# An antibody Fv against an iron-only hydrogenase system regulator

The starting design was an antibody Fv that the prediction could not place reliably on its target, an iron-only hydrogenase system regulator from an Erysipelotrichaceae bacterium, possibly a single domain of it. Nothing was measured: all structures and outcomes here were computed.

Target: MENLGTINIFIHHPDEDITLNIQKLLTSYASLIIGRLGIPDRESGYNLITAIVKGRIEDITSLSNKLNDLDHVSATPVLTTIDIQ

Starting design: VH: DVQLQESGPSLVKPSQTLSLTCSVTGDIIKFHQPSWIRKFPGNRLEYMGFVDSFGSTEYNPSLKSRISITRDTSKNQYYLDLNSVTTEDTATYYCANPNKNYWGQGTLVTVSA VL: DIVLTQSPATLSVTPGNSVSLSCRASQSIGDEIHWYQQKSHESPRLLIKYANNLLSGIPSRFSGSGSGTDFTLSINSVETEDFGMYFCQQSILLLYTFGGGTKLEIK

Backbone model:
């Protein structure tokens, strides 16, 4: 069963290593990701990346969990309530 | 560096609302997303739910009609409200982010007449 | 809903011997299993993430293995400080579940 949703990735203290590790994770899940948007917040110094994802909830959750393992990163999946089978 | 501490009553009467606060201190991250987890007598752990960094919630289906998890980012606090409690809700309540290995010390709440 | 079944419920061991603790998932969860230790009057402590990744600061006598549905936590040469409860936890779904726990006690 496939779901359509987002993973909302907030970076509390962005630096070059954290950014690179996020990029590596997103690349390893590239078949799951159908779009993404990254916006820095200059006022707070934080970054937000939203990945638009389509796939199994297990794969979406796995990517989110691995992103959350990174220091200073919060990743939150938001799934539609409508199944796209 | 991040510390989570639960506070609230240790005794609640049946049919009342159990209300707990989780205070986050130390190296504060205002988008930190604690969960609420409880441990029953007999050592069974139950994941109750979470509020995410955007304010959205997910609740354990067994609790969804009675539970509310909220936050106040200006105070770095997270809250648990569990309505209509019974003696079966007696447990040690933790605020935690288990995957980042952040746990409060836990607070025992007894539901008794 | 994903049920995690831990066995045995209680495991008695003489210090110096090695043990293995089992966690079985009701459906495949890939590597999304995590192991916690909880001693009396303490909060749980994360030992292993993603089946086999030992956290920094955890003694190397702890190890994890398995994938899919069958997972094992192993302790080589159990020490007296290792006695307590051990829980597995799945993270493949948004709402986590925990196993029923294994009590590791002195024989």
């Amino acid at each position: 069963m496939e779901n359509l949703g987002t993973i909302n990735i907030f970076i509390h203290h962005p630096d070059e290593d954290i950014t690179l590790n996020i990029q590596k994770l997103l690349t390893s899940y590239a078949s799951l990701i159908i779009g993404r948007l990254g916006i820095p917040d200059r006022e707070s110094g934080y970054n937000l990346i939203t990945a638009i994802v389509k796939g199994r909830i297990e794969d979406i959750t796995s990517l989110s969990n691995k992103l959350n393992d990174l220091d200073h990163v919060s990743a939150t999946p938001v799934l539609t309530t409508i199944d796209i089978q | 560096d991040v510390q989570l501490q639960e506070s609230g009553p240790s005794l609640v009467k049946p049919s009342q609302t159990l209300s707990l606060t989780c205070s986050v201190t130390g190296d504060i991250i205002k988008f930190h997303q604690p969960s609420w987890i409880r441990k029953f007598p007999g050592n069974r752990l139950e994941y109750m739910g979470f509020v995410d960094s955007f304010g959205s919630t997910e609740y354990n289906p067994s609790l969804k009609s009675r539970i509310s998890i909220t936050r106040d980012t200006s105070k770095n606090q997270y809250y648990l409200d569990l309505n209509s409690v019974t003696t079966e809700d007696t447990a040690t309540y933790y605020c935690a982010n288990p995957n980042k290995n952040y746990w409060g010390q836990g607070t025992l709440v007894t539901v008794s007449a | 809903d994903i049920v995690l079944t831990q066995s045995p419920a209680t495991l008695s061991v003489t210090p110096g011997n090695s043990v293995s603790l089992s966690c079985r998932a009701s459906q495949s969860i890939g590597d999304e299993i995590h192991w916690y230790q909880q001693k009396s009057h303490e909060s749980p402590r994360l030992l292993i993430k993603y089946a086999n990744n030992l956290l920094s600061g955890i003694p190397s006598r702890f190890s994890g293995s398995g994938s899919g549905t069958d997972f094992t936590l192993s302790i080589n040469s159990v020490e007296t400080e290792d006695f307590g409860m051990y829980f597995c936890q799945q993270s493949i779904l948004l709402l986590y579940t925990f196993g029923g726990g294994t009590k590791l006690e002195i024989k």

Numbering runs sequentially along each chain. Binder residues are marked VH or VL, and all others are the target's.

## CDR-H2 and the other loops

The first mutant combined VH Asp52 to Ser with VL Tyr50 to His, Leu94 to Val and Tyr96 to Phe, and came out behind in the prediction. Neither design had a reliable pose to explain why.

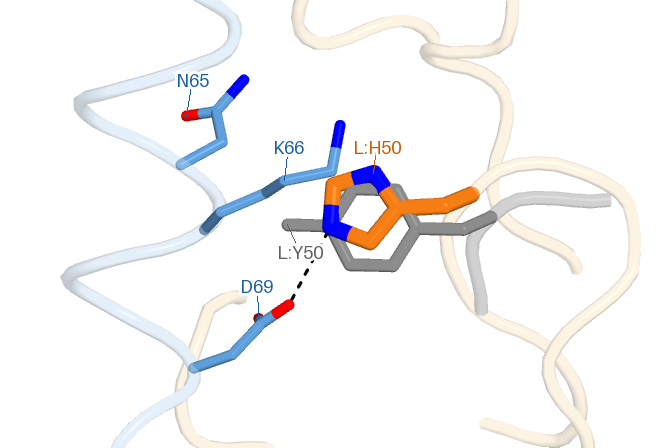
VL Tyr50 to His with target Asn65, Lys66 and Asp69; close-ups show old side chains in gray, new ones in orange and target residues in blue. These views use one predicted model apiece and draw its polar contacts as dashes; only those that persist from model to model count as bonds in the text.

With VH Ser53 to Phe, Phe54 to Gln and Asn99 to His, the modelled interface improved greatly, making this the best design so far. A defined pose emerged. VH Phe53 lay against Phe10, Ser74, Ala75 and Thr76, plausibly covering strand surface that serine could not. VH Gln54 hydrogen-bonded to Asn8, and VH His99 to Asp69 and the Asn65 backbone.

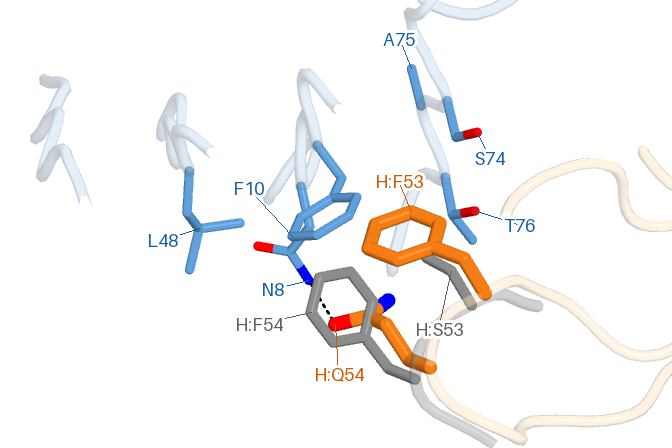
VH Ser53 to Phe and Phe54 to Gln with target Asn8, Phe10 and Ser74.

VH Ile28 to Arg and Phe31 to Met, with VL Ile92 to Pro and Leu94 to Phe, were predicted to impair binding severely. The pose became uncertain. VH Phe31 had rested on Phe10, His12 and Tyr46, while VL Ile92 had touched Glu58 and made a backbone hydrogen bond to Thr61, which proline might disturb.

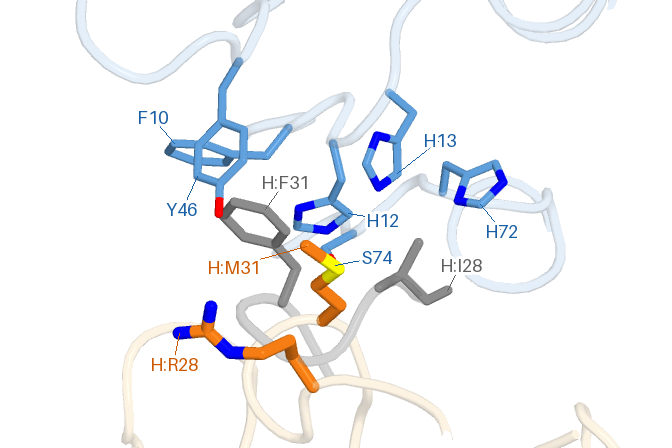
VH Phe31 to Met and Ile28 to Arg with target Phe10, His12 and Tyr46.

Predicted binding was much weaker after VH Asp52 to Ser and Phe53 to Tyr, plus VL Tyr50 to Lys and Leu94 to Ile. No dependable pose remained. VL Tyr50 had lain across Asn65, Lys66 and Asp69, hydrogen-bonding to the last; lysine lacks its ring and might repel Lys66.

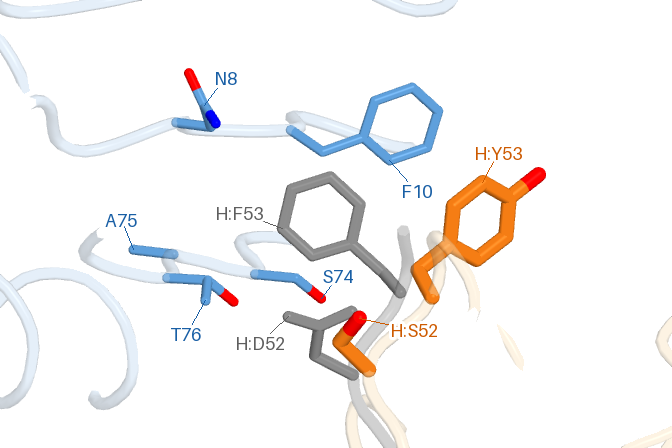
VH Phe53 to Tyr and Asp52 to Ser, overlaid on the earlier pose, with target Phe10 and Thr76.

## CDR-H1, CDR-L1 and the CDR3 loops

Swapping VH Phe31 to Tyr, VL Glu32 to Leu and VL Ile92 to Leu had a strongly positive predicted effect, and all three were carried forward. In a shifted pose, VH Tyr31 left Phe10 and Tyr46, kept His12 and hydrogen-bonded to His72. VL Leu32 traded hydrogen bonds to Ser62 and Asn65 for packing against them and Thr61, while VL Leu92 covered Ile57, Glu58 and Thr61. This helix face may suit nonpolar cover, although VH Lys100 also gained a salt bridge to Asp71.

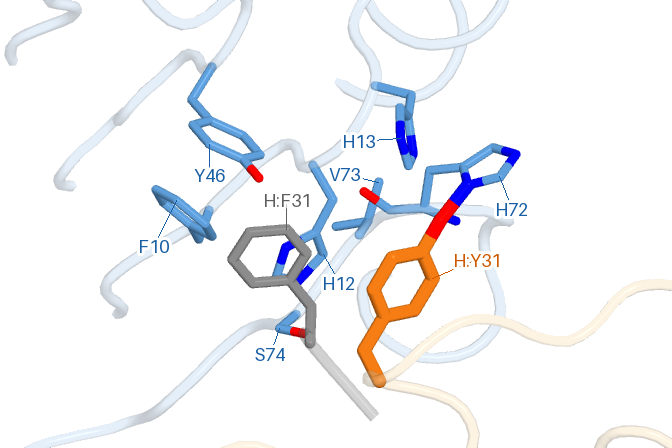
VH Phe31 to Tyr with target His12, Tyr46 and His72.

VH Lys30 to Arg, with VL Leu94 to Gln and Tyr96 to Pro, left predicted binding essentially unchanged and was not kept. Of these positions, only VL Tyr96 had reached the target, grazing Asn65.

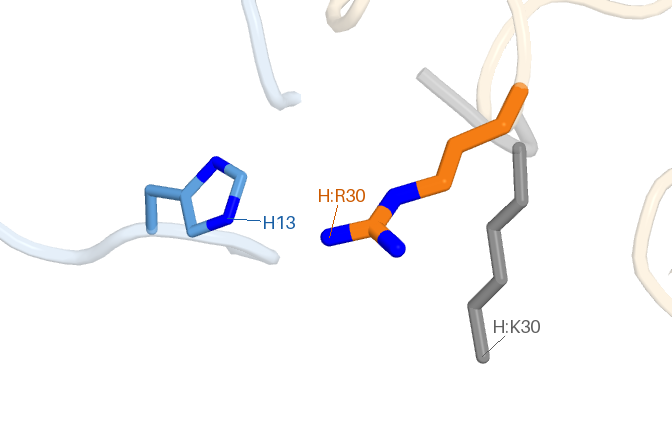
VH Lys30 to Arg with target His13.

The predicted effect of VH Lys100 to Arg, VL Ser28 to Asn and VL Leu92 to Phe was neutral, so they were dropped. VH Arg100 preserved the Asp71 salt bridge, and VL Phe92 covered the same residues as leucine. VL Asn28 touched Glu58 where serine had hydrogen-bonded.

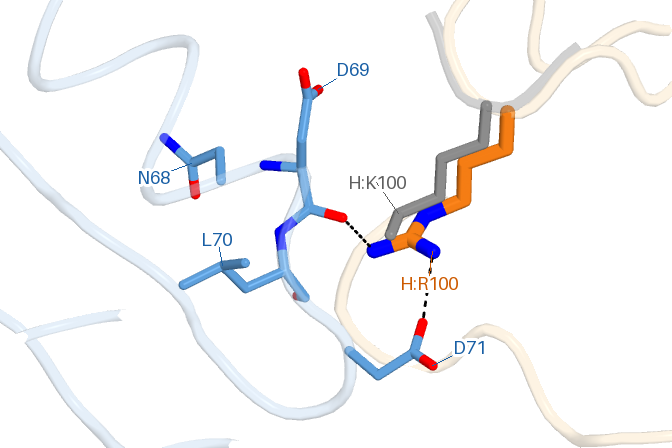
VH Lys100 to Arg with target Asp69 and Asp71.

A mutant with VH Tyr31 to Asn and Phe53 to Asp, plus VL Ser28 to Asp and Ser91 to Gly, came out level in the prediction and was set aside. The contacts of both VH rings disappeared, as did the Asp71 salt bridge and the VL Ser91 hydrogen bond to Asn65. VL Asp28 paired with Arg56 but approached the like-charged Glu58, and VH His99 bonded to Asp69. Whether these gains offset the losses was unclear.

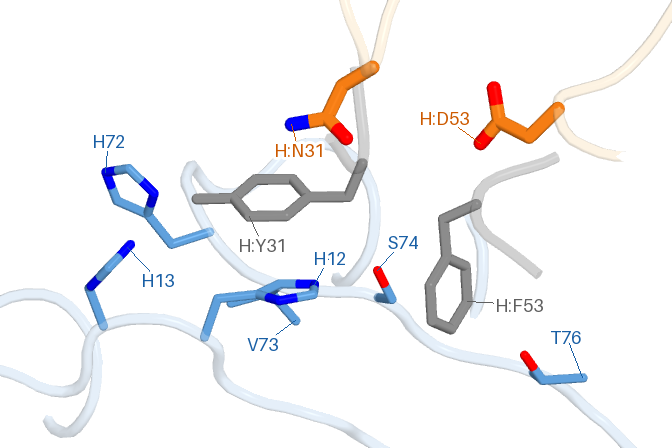
VH Tyr31 to Asn and Phe53 to Asp with target His12, His72 and Ser74.

When VH Tyr31 to Asn accompanied VH His99 to Tyr and VL Asp31 to Arg, the modelled interface deteriorated sharply. Its pose was unresolved. VL Asp31 had hydrogen-bonded to Ser62 and formed a salt bridge with Lys66. Since VH Asn31 had just been tolerated, the charge reversal was a likelier cause.

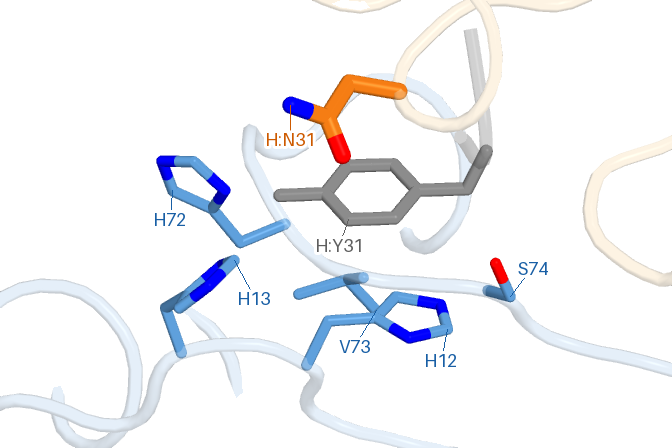
VH Tyr31 to Asn, overlaid on the earlier pose, with target His12 and His72.

VH Tyr31 to Phe, VL Gly30 to Asn and VL Leu92 to Trp came out far behind in the prediction. No reliable placement was found. VH Phe31 had supported a pose earlier, so crowding near Glu58, which both VL positions had touched, seemed more plausible.

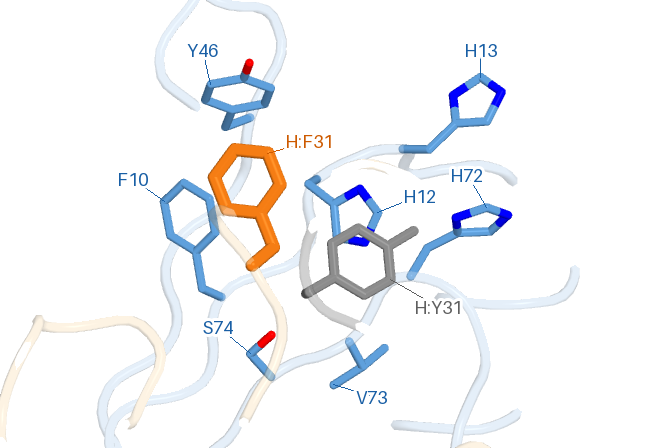
VH Tyr31 to Phe with target His12 and His72.

## CDR-L1, CDR-L2 and their neighbours

The predicted effect was strongly negative for VH Ile29 to Val with VL Ser28 to Thr, Gly30 to Asn and Asp31 to Phe. The binder moved, and none of these positions held a stable contact. Losses included VH Ile29 against His72, the VL Ser28 bond to Glu58 and the VL Asp31 salt bridge.

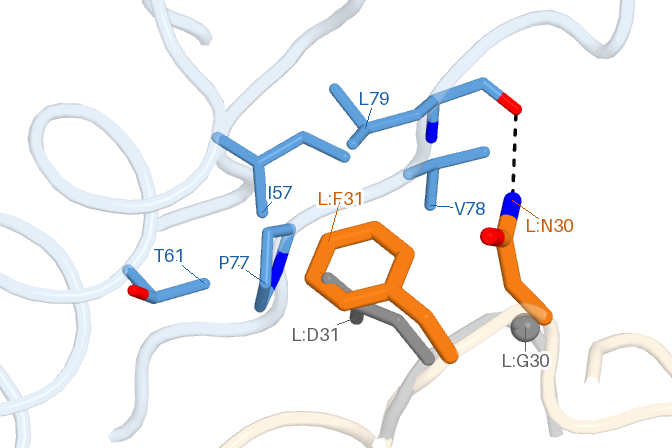
VL Asp31 to Phe and Gly30 to Asn, with the old binder overlaid on the new pose, and target Ile57, Thr61 and Pro77.

VL Asp31 to Asn, Tyr50 to Arg and Leu92 to Met made predicted binding far weaker. The pose was no longer defined. Removing an acid and adding a base beside Lys66 may have turned attraction into repulsion.

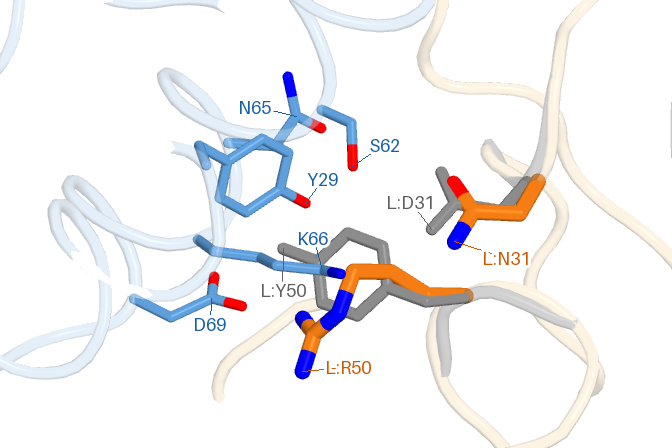
VL Tyr50 to Arg and Asp31 to Asn, overlaid on the earlier pose, with target Ser62, Lys66 and Asp69.

Combining VL Asp31 to Asn, Leu32 to Val and Tyr50 to Phe was predicted to impair binding heavily. VL Asn31 kept the Ser62 hydrogen bond but lost the salt bridge, and the shorter VL Val32 reached only Ser62. VL Phe50 still lay on Asn65 and Lys66 but lost tyrosine's hydrogen bonds to their backbones and to Asp69, suggesting that the hydroxyl mattered.

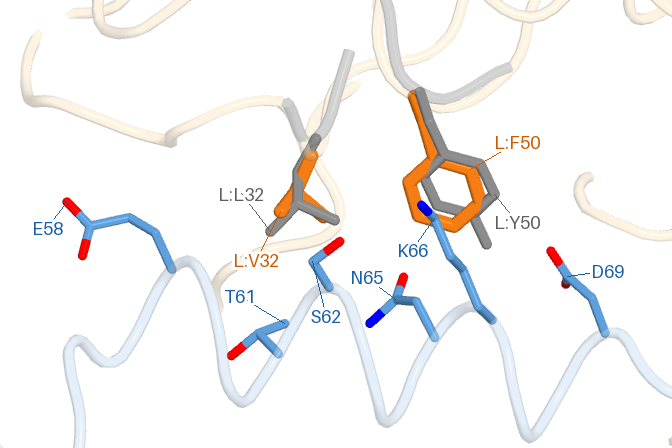
VL Tyr50 to Phe and Leu32 to Val with target Ser62, Asn65, Lys66 and Asp69.

The modelled interface deteriorated with VL Ser28 to Tyr, Gly30 to Lys, Tyr50 to His and Tyr96 to Asn. In an altered pose, VL Lys30 paired with Asp59 and VL His50 still bonded to Asp69. However, the backbone hydrogen bonds of VL Tyr50, the VL Ser28 bond to Glu58 and the Asp71 salt bridge were gone.

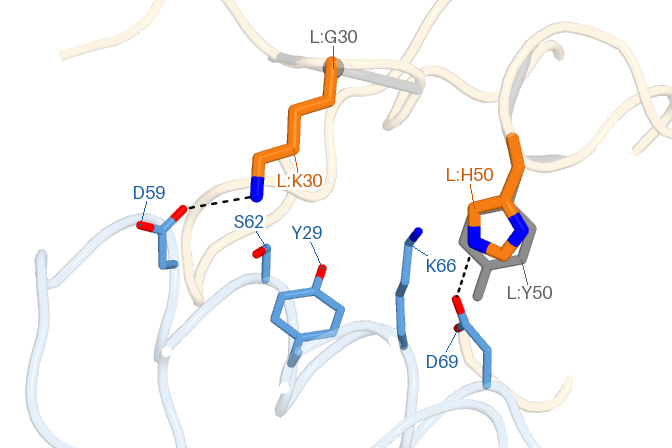
VL Tyr50 to His and Gly30 to Lys, with the old binder overlaid on the new pose, and target Asp59, Lys66 and Asp69.

VL Ile29 to Leu, His34 to Leu, Ser91 to Lys and Leu92 to Phe had a large negative predicted effect. The contacts explained this poorly: VL Lys91 bonded to Asn65 and gained a salt bridge to Asp69, while little was lost beyond the VL Tyr50 bond to the Lys66 backbone.

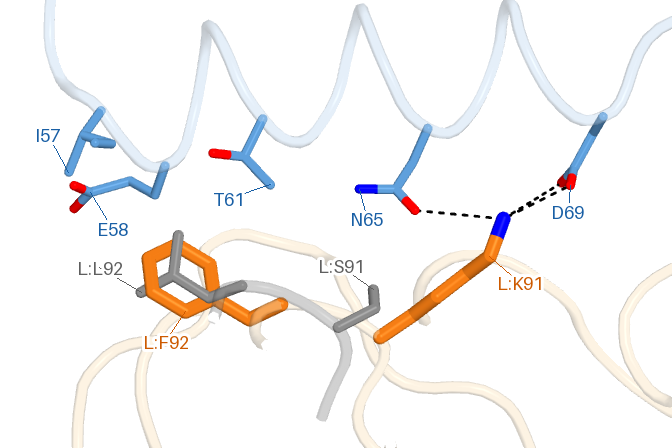
VL Leu92 to Phe and Ser91 to Lys with target Ile57, Asn65 and Asp69.

VH His32 to Ser and Ser56 to Asn, with VL Asn53 to Glu and Leu95 to Ile, were predicted to improve binding and gave the best design so far. Only VL Glu53 engaged the target, forming a salt bridge with Lys66 that asparagine had lacked. This was the likeliest contributor, although it was not tested alone.

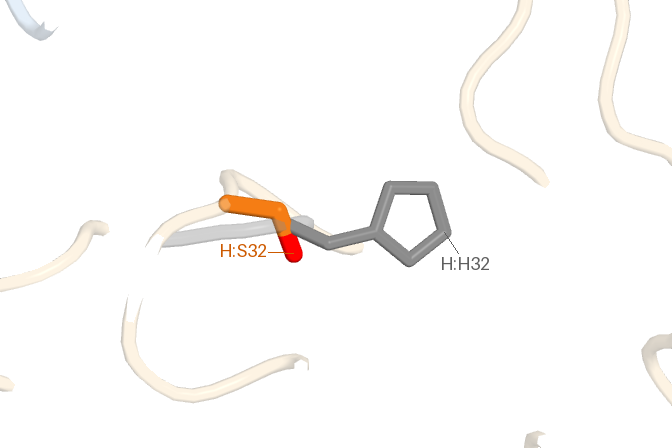
VH His32 to Ser, with no target residue near enough to draw.

After VH Tyr31 to Ile and Phe53 to Leu, with VL Asp31 to Gln and Tyr50 to Gln, predicted binding was much weaker. VH Ile31 lost the ring's contacts with His12 and Tyr46, and VH Leu53 missed Phe10. VL Gln31 disengaged, while VL Gln50 bonded to Ser62 and left Asn65 and Asp69, apparently loosening the hold on the helix.

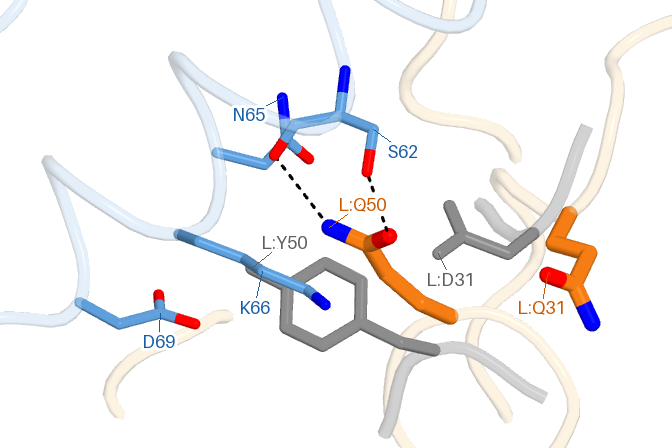
VL Tyr50 to Gln and Asp31 to Gln with target Ser62, Asn65, Lys66 and Asp69.

## The interface as a whole

The best design overall carried VH Tyr31, Ser32, Phe53, Gln54, Asn56 and His99, and VL Leu32, Glu53, Leu92 and Ile95. It came out far ahead of the start in the prediction, with a confidently modelled interface.

Final design: VH: DVQLQESGPSLVKPSQTLSLTCSVTGDIIKYSQPSWIRKFPGNRLEYMGFVDFQGNTEYNPSLKSRISITRDTSKNQYYLDLNSVTTEDTATYYCANPHKNYWGQGTLVTVSA VL: DIVLTQSPATLSVTPGNSVSLSCRASQSIGDLIHWYQQKSHESPRLLIKYANELLSGIPSRFSGSGSGTDFTLSINSVETEDFGMYFCQQSLLLIYTFGGGTKLEIK

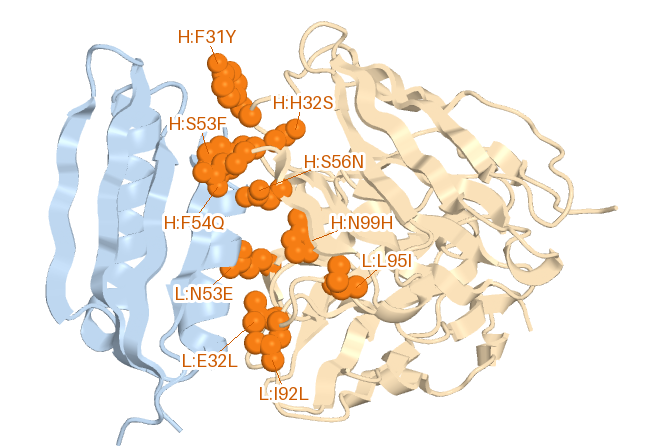
The final complex, with the target pale blue, the binder pale orange and side chains that differ from the start as orange spheres.

The predictions favored a VL grip on the helix running from Ile57 to Asp69. That meant acids at VL 31 and 53 for Lys66, tyrosine at VL 50 for Asn65, Lys66 and Asp69, and leucines at VL 32 and 92 over the stretch from Ile57 to Asn65, with phenylalanine tolerated at 92. VL Ser28 and Ser91 added hydrogen bonds, and the basic VL Lys49 and VH Lys100 met Asp69 and Asp71. Aromatic rings at VH 31 and 53 suited the patch around Phe10, His12, Tyr46 and Ser74, though one mutant lost both without predicted cost.

Because swaps always came in groups, individual roles remained inferences. The predictions consistently disfavored mutants that replaced VL Asp31 or Tyr50, including those placing positive charge beside Lys66, and argued for caution with side chains at VL Gly30 or lysine at VL 91.